A glutamine stands among the hydrophobic side chains of one helix in this target, a neck protein from an unclassified Caudoviricetes virus. The 63-residue starting minibinder reaches it with two strands, while another strand pairs with the edge of a target sheet.

Target sequence: MAANPITQIEVLLTKLRDDIEQSYIQKGLVASGNFGRELKLTVSGNNAKITAPRYVGAMEGGRVPGRRPPLSVIKRWIEDKNRQGANIPIEAAYPIAKMIGEEGIKVPNDHNPGGVVSDVLNPARVLALQKDIITIIRYAIIDTLNIK

Starting binder: DDDDEFEILIIFFNESLQQSKKERKKIIKKAIKEAKKRKKKGKPVYVIIVDPNGGTSYETYIN

Structure prediction before any mutation:
Amino acid sequence: MAANPITQIEVLLTKLRDDIEQSYIQKGLVASGNFGRELKLTVSGNNAKITAPRYVGAMEGGRVPGRRPPLSVIKRWIEDKNRQGANIPIEAAYPIAKMIGEEGIKVPNDHNPGGVVSDVLNPARVLALQKDIITIIRYAIIDTLNIK
Amino acid sequence: DDDDEFEILIIFFNESLQQSKKERKKIIKKAIKEAKKRKKKGKPVYVIIVDPNGGTSYETYIN
Repeated sequence: MAANPITQIEVLLTKLRDDIEQSYIQKGLVASGNFGRELKLTVSGNNAKITAPRYVGAMEGGRVPGRRPPLSVIKRWIEDKNRQGANIPIEAAYPIAKMIGEEGIKVPNDHNPGGVVSDVLNPARVLALQKDIITIIRYAIIDTLNIK
Repeated sequence: DDDDEFEILIIFFNESLQQSKKERKKIIKKAIKEAKKRKKKGKPVYVIIVDPNGGTSYETYIN
């Protein structure tokens, strides 16, 4: 029984998502073993998305000054850090959100060496991913043309 | 909200029967335009293009 191309692409991209999750864990940015809840994979006929709350993406690219992040996002970040052994009072969420709004976040920084996504999703990995997806699609097309 | 999310977008053209060269370029152009809007709002996005009938490319729109 051959899996359809969407299922095969989903398996391939699940590995990518898992590798990014491990990168966050290995770089000390999230609690070990729980980060998968933050990255969501959706695959459809023409595209796939790996999505996460903005604070997760800010760990790769930083954040410019301006709008404050929602307090709920900062509180969740504090809770995750406290599971890792930090002792940040939950009341610090507002001053942290305020500072992020005023100054932004620069990556790399004292808490984040950078490269959390880009070390995984580098040019060689992207090329390999593209080749694998093309192969899946081409075999699905060949099967369609040969079945009557 | 959805405007605050980080995103890796992979576009692939598995429905080749309905997708002319012009249609593929239009889809890619639209995705890149949306990615630039997300970058301007401070929402990093990766866009990976997989086209079995054309070249492959990728662009990153982070900070």

Every structure and binding effect described here is a computational prediction, not a measurement. Each mutant carries swaps in the binder and is compared with the parent sequence, the best design so far.

## Glu7Ser + Phe12Leu

Glu7 lies against target Lys49 and Thr51, and Phe12 nestles among target Ile6, Ile9, Ile133 and Ile137. Bearing these first-strand swaps, the binder is predicted to bind far less strongly. No reliable pose emerges, perhaps because both smaller side chains give up packing.

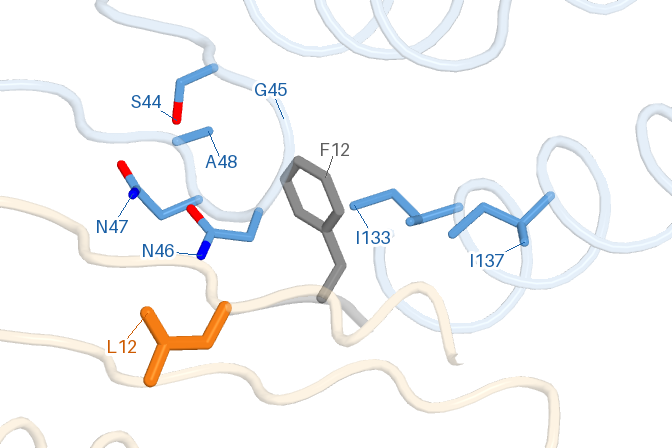
Phe12Leu near target Ile133 and Ile137, with the old side chain gray, the new one orange and target residues blue. Here and below, any dashes link polar atoms that lie close in one sampled model; the text counts only contacts that most of the models share.

## Asp3Asn

Asp3, in the opening loop, has no lasting target contact. Against the parent sequence, this mutant wins on predicted affinity and is carried forward. Asn3 meets target Lys40, and its backbone hydrogen-bonds to target Thr51. Removing a charge may help this acidic loop settle.

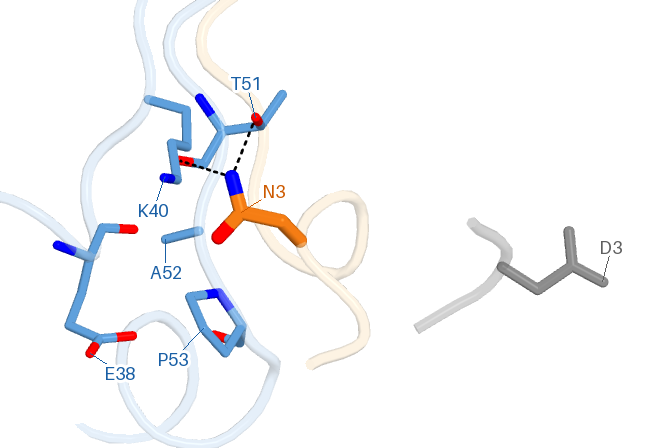
Asp3Asn near target Lys40 and Thr51, with the old binder laid onto the new pose.

## Asn3Glu + Phe6Arg

Asn3 holds those new contacts, while Phe6 rests on target Ala52, Gly57 and Val117. With these swaps, the binder likely ranks below the parent sequence. The pose shifts, Glu3 disengages, and Arg6 approaches target Arg54, where like charges may repel.

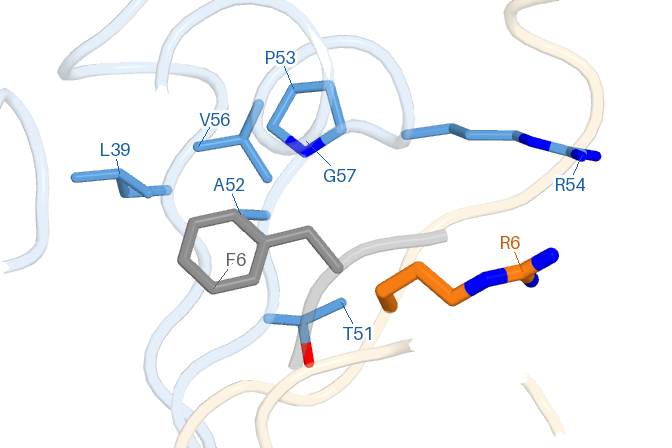
Phe6Arg near target Ala52, Arg54 and Gly57.

## Asn3Leu + Ile48Tyr

Asn3 touches target Lys40, and second-strand Ile48 touches target Val126 and the helix glutamine, Gln130. The mutant's modelled binding falls far short of the parent's. The binder cannot be placed with confidence; tyrosine may be too bulky against the helix.

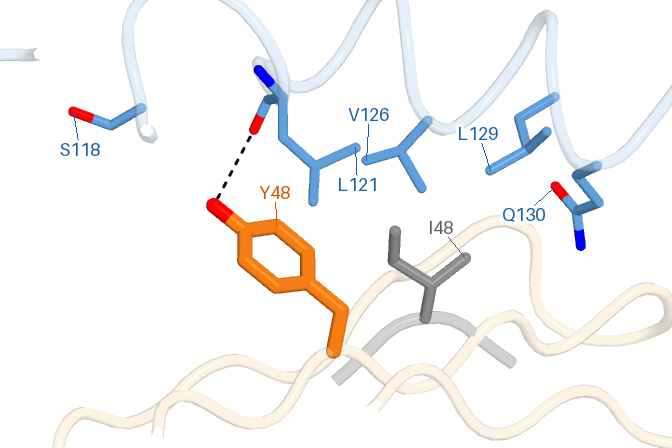
Ile48Tyr near target Leu121, Val126 and Gln130.

## Leu9Phe + Ser57Thr

Leu9 leans on target Lys49, and the backbone of third-strand Ser57 hydrogen-bonds to target Gln130. Bearing both swaps, the binder is expected to bind much less strongly. Phe9 adds contact with target Asn47, but Thr57 only grazes the glutamine, and binder Tyr46 loses its hydrogen bond to target Glu60. The lost bonds may outweigh the added packing.

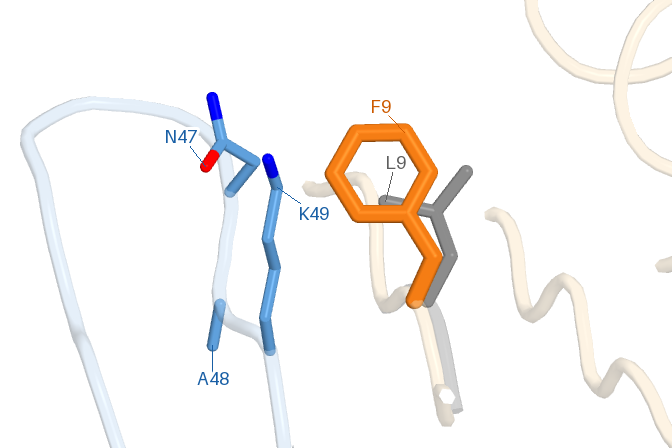
Leu9Phe beside target Asn47, Ala48 and Lys49.

## Ile49Asn + Ile62Ala

Ile49 bonds through its backbone to target Gln130, while Ile62, in the tail, brushes target Glu60. Against the parent sequence, this mutant loses heavily on predicted affinity. It has no dependable pose, and removing two hydrophobic side chains may weaken the binder's own fold.

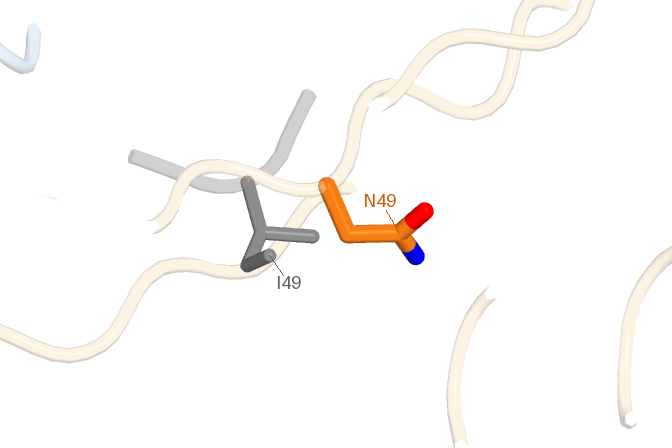
Ile49Asn, with no target residue close enough to draw.

## Asp4Val + Glu5Gly

Loop residue Asp4 skims target Thr51 and Ala52. Glu5 pairs its backbone with that alanine and touches target Pro53 and Arg54. With these swaps, the binder likely ranks above the parent sequence, and both are kept. Val4 rests on target Thr51, Gly5 preserves the pairing, and binder Asn3 gains a backbone bond to target Arg54. A less acidic, more flexible segment may fit the sheet edge better.

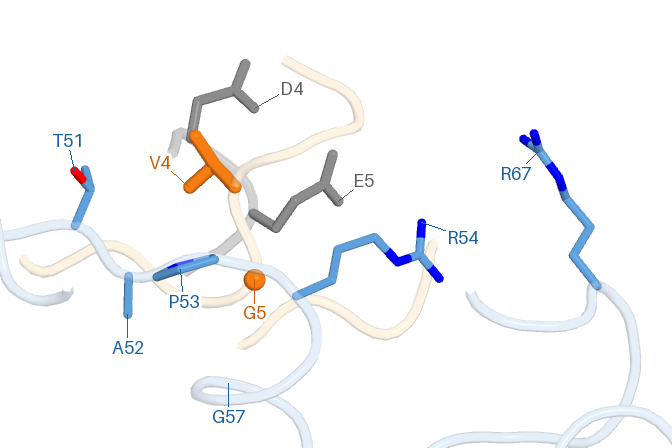
Asp4Val + Glu5Gly near target Thr51, Ala52 and Arg54.

## Asp2Ser + Asp51Thr

Both aspartates occupy loops, Asp2 just reaching target Arg54 and Arg67, and Asp51 target Ile134. In computed binding, the mutant underperforms the parent sequence. Both new residues remain marginal, and binder Tyr58 loses a hydrogen bond to the target Leu121 backbone. The local contacts offer no clear explanation.

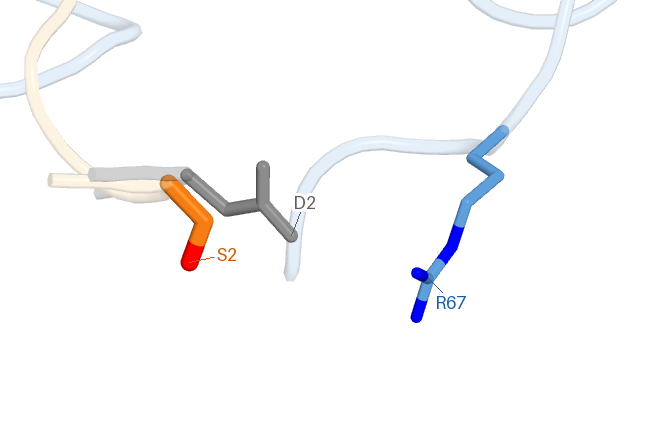
Asp2Ser near target Arg67.

## Val4Tyr + Phe12Tyr

Val4 touches target Thr51, and Phe12 occupies the target's isoleucine cluster. Bearing two new tyrosines, the binder is predicted to bind about as strongly, so the parent sequence stays. Tyr4 keeps its contact and Tyr12 hydrogen-bonds to the backbone of target Ser44 and Asn47, but binder Asn3 loses its bond to target Arg54. Gains and losses may cancel.

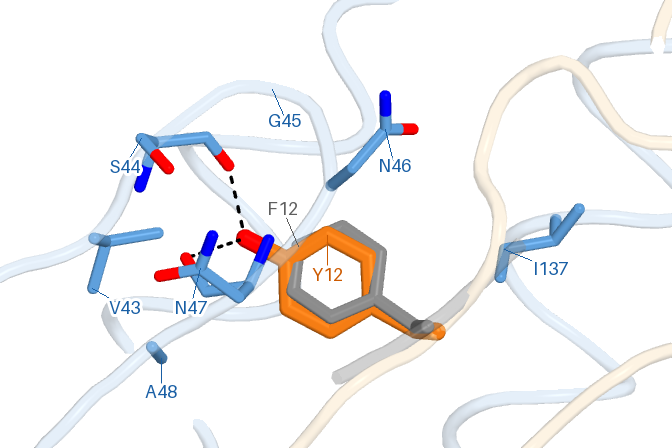
Phe12Tyr near target Ser44, Asn47 and Ile137.

## Ser57Asn

Ser57 offers its backbone to target Gln130. Against the parent sequence, this single swap loses on predicted affinity. Asn57 makes no persistent target contact. Since threonine also lost the bond, the small serine may help position this backbone.

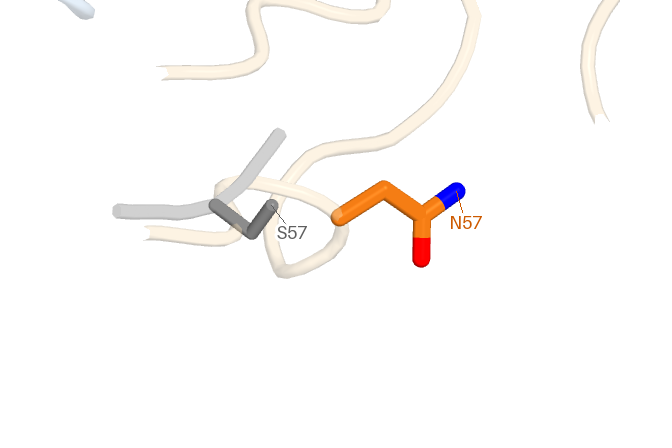
Ser57Asn, with the old binder laid onto the new pose and no target residue near enough to draw.

## Ile10Leu + Val50Thr

Ile10 contacts target Leu13 and Ala48, while Val50 sits against target Gln130, Ile133 and Ile134. With these swaps, the binder likely ranks far below the parent sequence. No convincing complex results. Altered branching at one hydrophobic contact, a hydroxyl at the other, or both may spoil the fit.

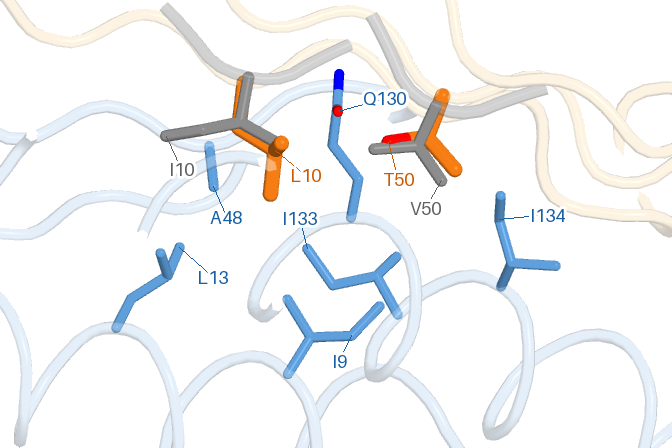
Ile10Leu + Val50Thr near target Leu13, Ala48, Ile133 and Ile134.

## Val50Trp + Ser57Asn

Val50 and Ser57 both engage target Gln130, by packing and by a backbone bond respectively. The mutant's modelled binding greatly underperforms the parent's. Its placement is uncertain. Ser57Asn alone costs less, which suggests that tryptophan adds harm by crowding the helix.

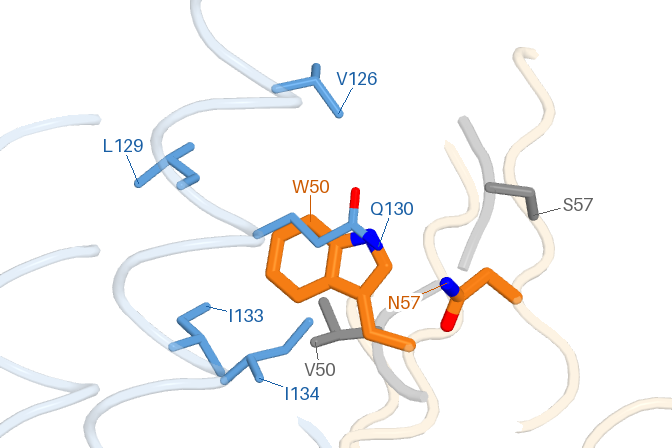
Val50Trp + Ser57Asn near target Gln130, Ile133 and Ile134.

## Phe12Trp + Thr56Phe

Phe12 lies between the target's isoleucines and its Asn46 and Asn47, and loop residue Thr56 touches target Gln130. Bearing these larger side chains, the binder is predicted to bind less strongly. Trp12 adds contact with target Ala48 and another hydrogen bond to target Asn46, while Phe56 spreads onto target Leu127, Lys131 and Ile134. The added contacts do not explain the decline, though binder Tyr58 loses its bond to target Leu121.

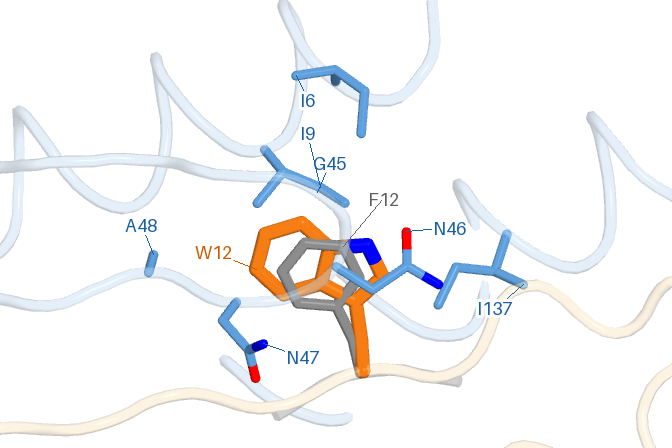
Phe12Trp near target Ile6, Ile9, Asn46 and Ile137.

## Phe6Asn + Leu9Phe

Phe6 covers target Leu39, Ala52, Gly57 and Val117, and Leu9 meets target Lys49. Against the parent sequence, this mutant loses by a wide margin on expected affinity. Asn6 keeps its backbone pairing but packs against only the glycine, while Phe9 stays on the lysine. Lost hydrophobic burial is a plausible cause, although Leu9Phe also appeared in an earlier large loss.

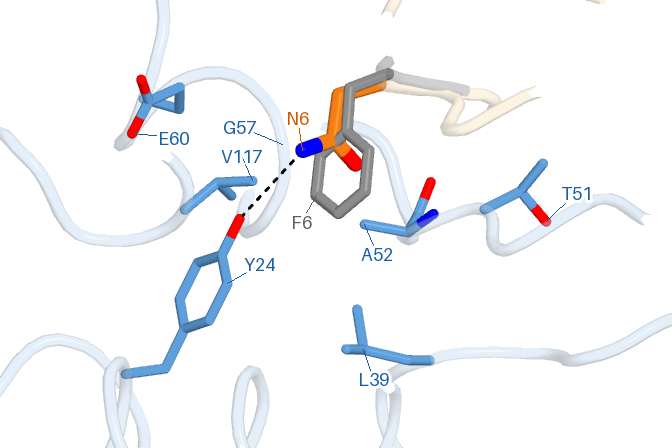
Phe6Asn near target Leu39, Ala52, Gly57 and Val117.

## Phe12Trp + Arg24Lys

Phe12 sits in the target's isoleucine cluster, whereas Arg24, on the binder's helix, has no regular target partner. With these swaps, the binder likely ranks above the parent sequence, and both are carried forward. Trp12 again gains target Ala48 and the extra bond to target Asn46, while Lys24 stays out of the interface. The larger ring may fill the site better, which would implicate Thr56Phe in the earlier loss, but an indirect benefit from Lys24 cannot be excluded.

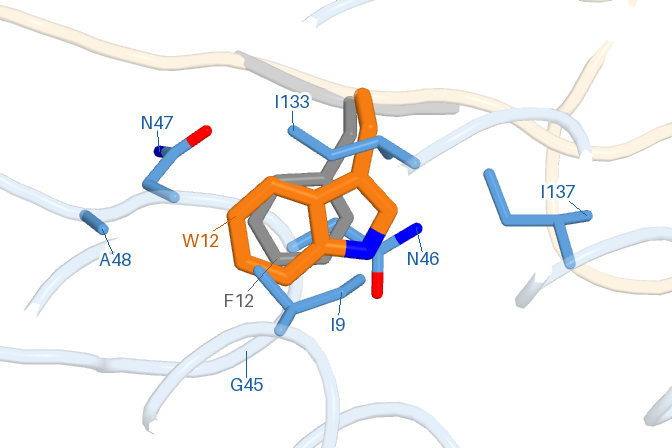
Phe12Trp near target Asn46, Ala48, Ile133 and Ile137.

## Glu59Ser

Glu59, on the third strand, makes no sustained target contact. In predicted binding, the mutant underperforms the parent sequence. Ser59 brushes target Val126 and Gln130. Binder Thr56 and Ser57 release that glutamine, which bonds to the backbone of binder Tyr58 instead, suggesting that the strand settles less favorably.

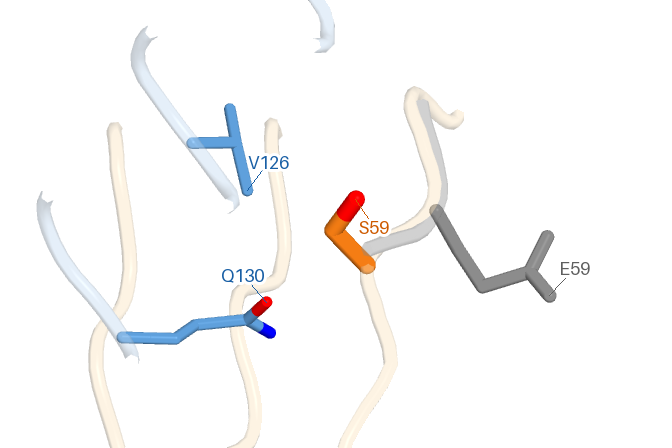
Glu59Ser near target Val126 and Gln130.

## Tyr46Leu

Second-strand Tyr46 hydrogen-bonds to target Glu60 and lies across target Val117 and Leu121. Bearing leucine here, the binder is computed to bind less strongly. Leu46 reaches only target Leu121. Tyrosine probably suits this spot by offering a ring to the hydrophobic surface and a hydroxyl to the carboxylate.

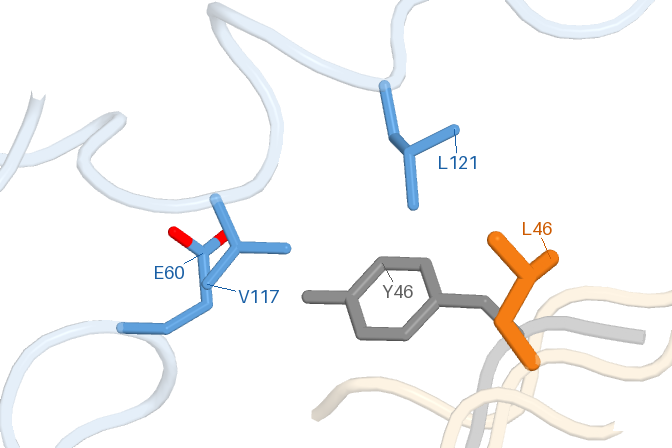
Tyr46Leu near target Glu60, Val117 and Leu121.

## Phe6Tyr + Asn63His

Phe6 now contacts target Tyr24 as well as Leu39, Ala52, Gly57 and Val117, while terminal Asn63 has no stable target partner. Against the parent sequence, this mutant loses on predicted affinity. Tyr6 hydrogen-bonds to target Tyr24 but leaves target Leu39, and His63 remains unengaged. The new bond may not repay the cost of burying a hydroxyl.

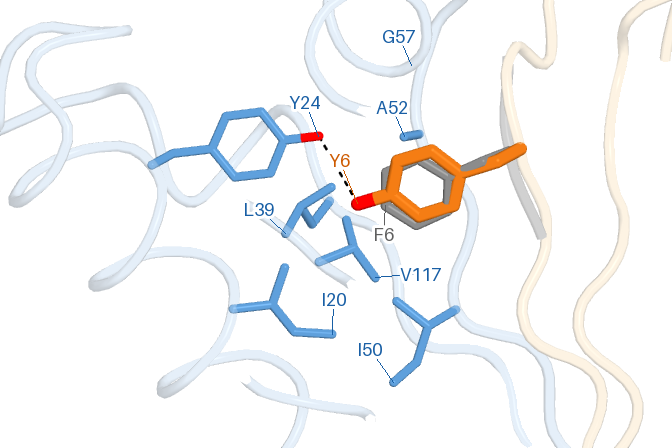
Phe6Tyr near target Tyr24, Leu39 and Val117.

## The resulting design

The best design overall carries Asp3Asn + Asp4Val + Glu5Gly + Phe12Trp + Arg24Lys. It is predicted to bind far better than the starting binder, and its interface is modelled with confidence.

Final binder: DDNVGFEILIIWFNESLQQSKKEKKKIIKKAIKEAKKRKKKGKPVYVIIVDPNGGTSYETYIN

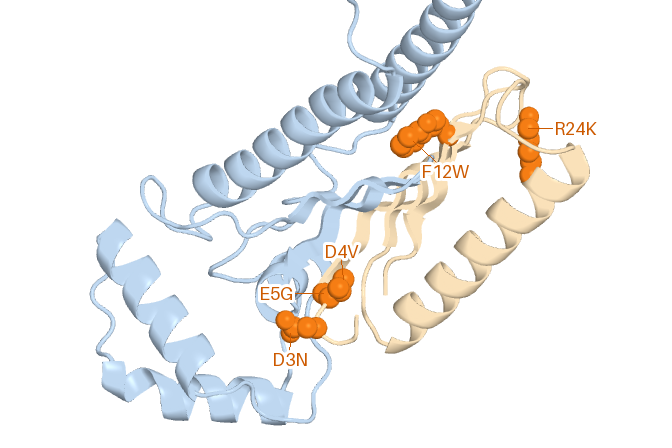
The final complex, with the target pale blue, the binder pale orange and side chains that differ from the start as orange spheres.

## What this target wants

The predictions favor a binder strand whose backbone pairs with target Asn46, Ala48, Ile50 and Ala52 and whose side chains supply hydrophobic packing. That means phenylalanine at binder position 6, isoleucines at 8 and 10, and a large aromatic at 12, although position 8 is never varied and the others change only in pairs. Leading into this strand, uncharged residues at positions 3 to 5 are preferred to the acidic run.

Against the target's helices, the predictions favor binder Tyr46 for its ring and hydroxyl, compact hydrophobic residues at 48 and 50, and serine at 57, with the backbones of 49 and 57 bonded to target Gln130. Binder Glu59 is worth keeping despite its lack of direct contact.

Designs are predicted to fare worse when their swaps include a polar or charged group at position 6, phenylalanine at 9, bulky rings at 48, 50 or 56, or polar replacements at 49 or 50. Added contacts are no assurance of a gain, particularly when existing hydrogen bonds are lost along the way.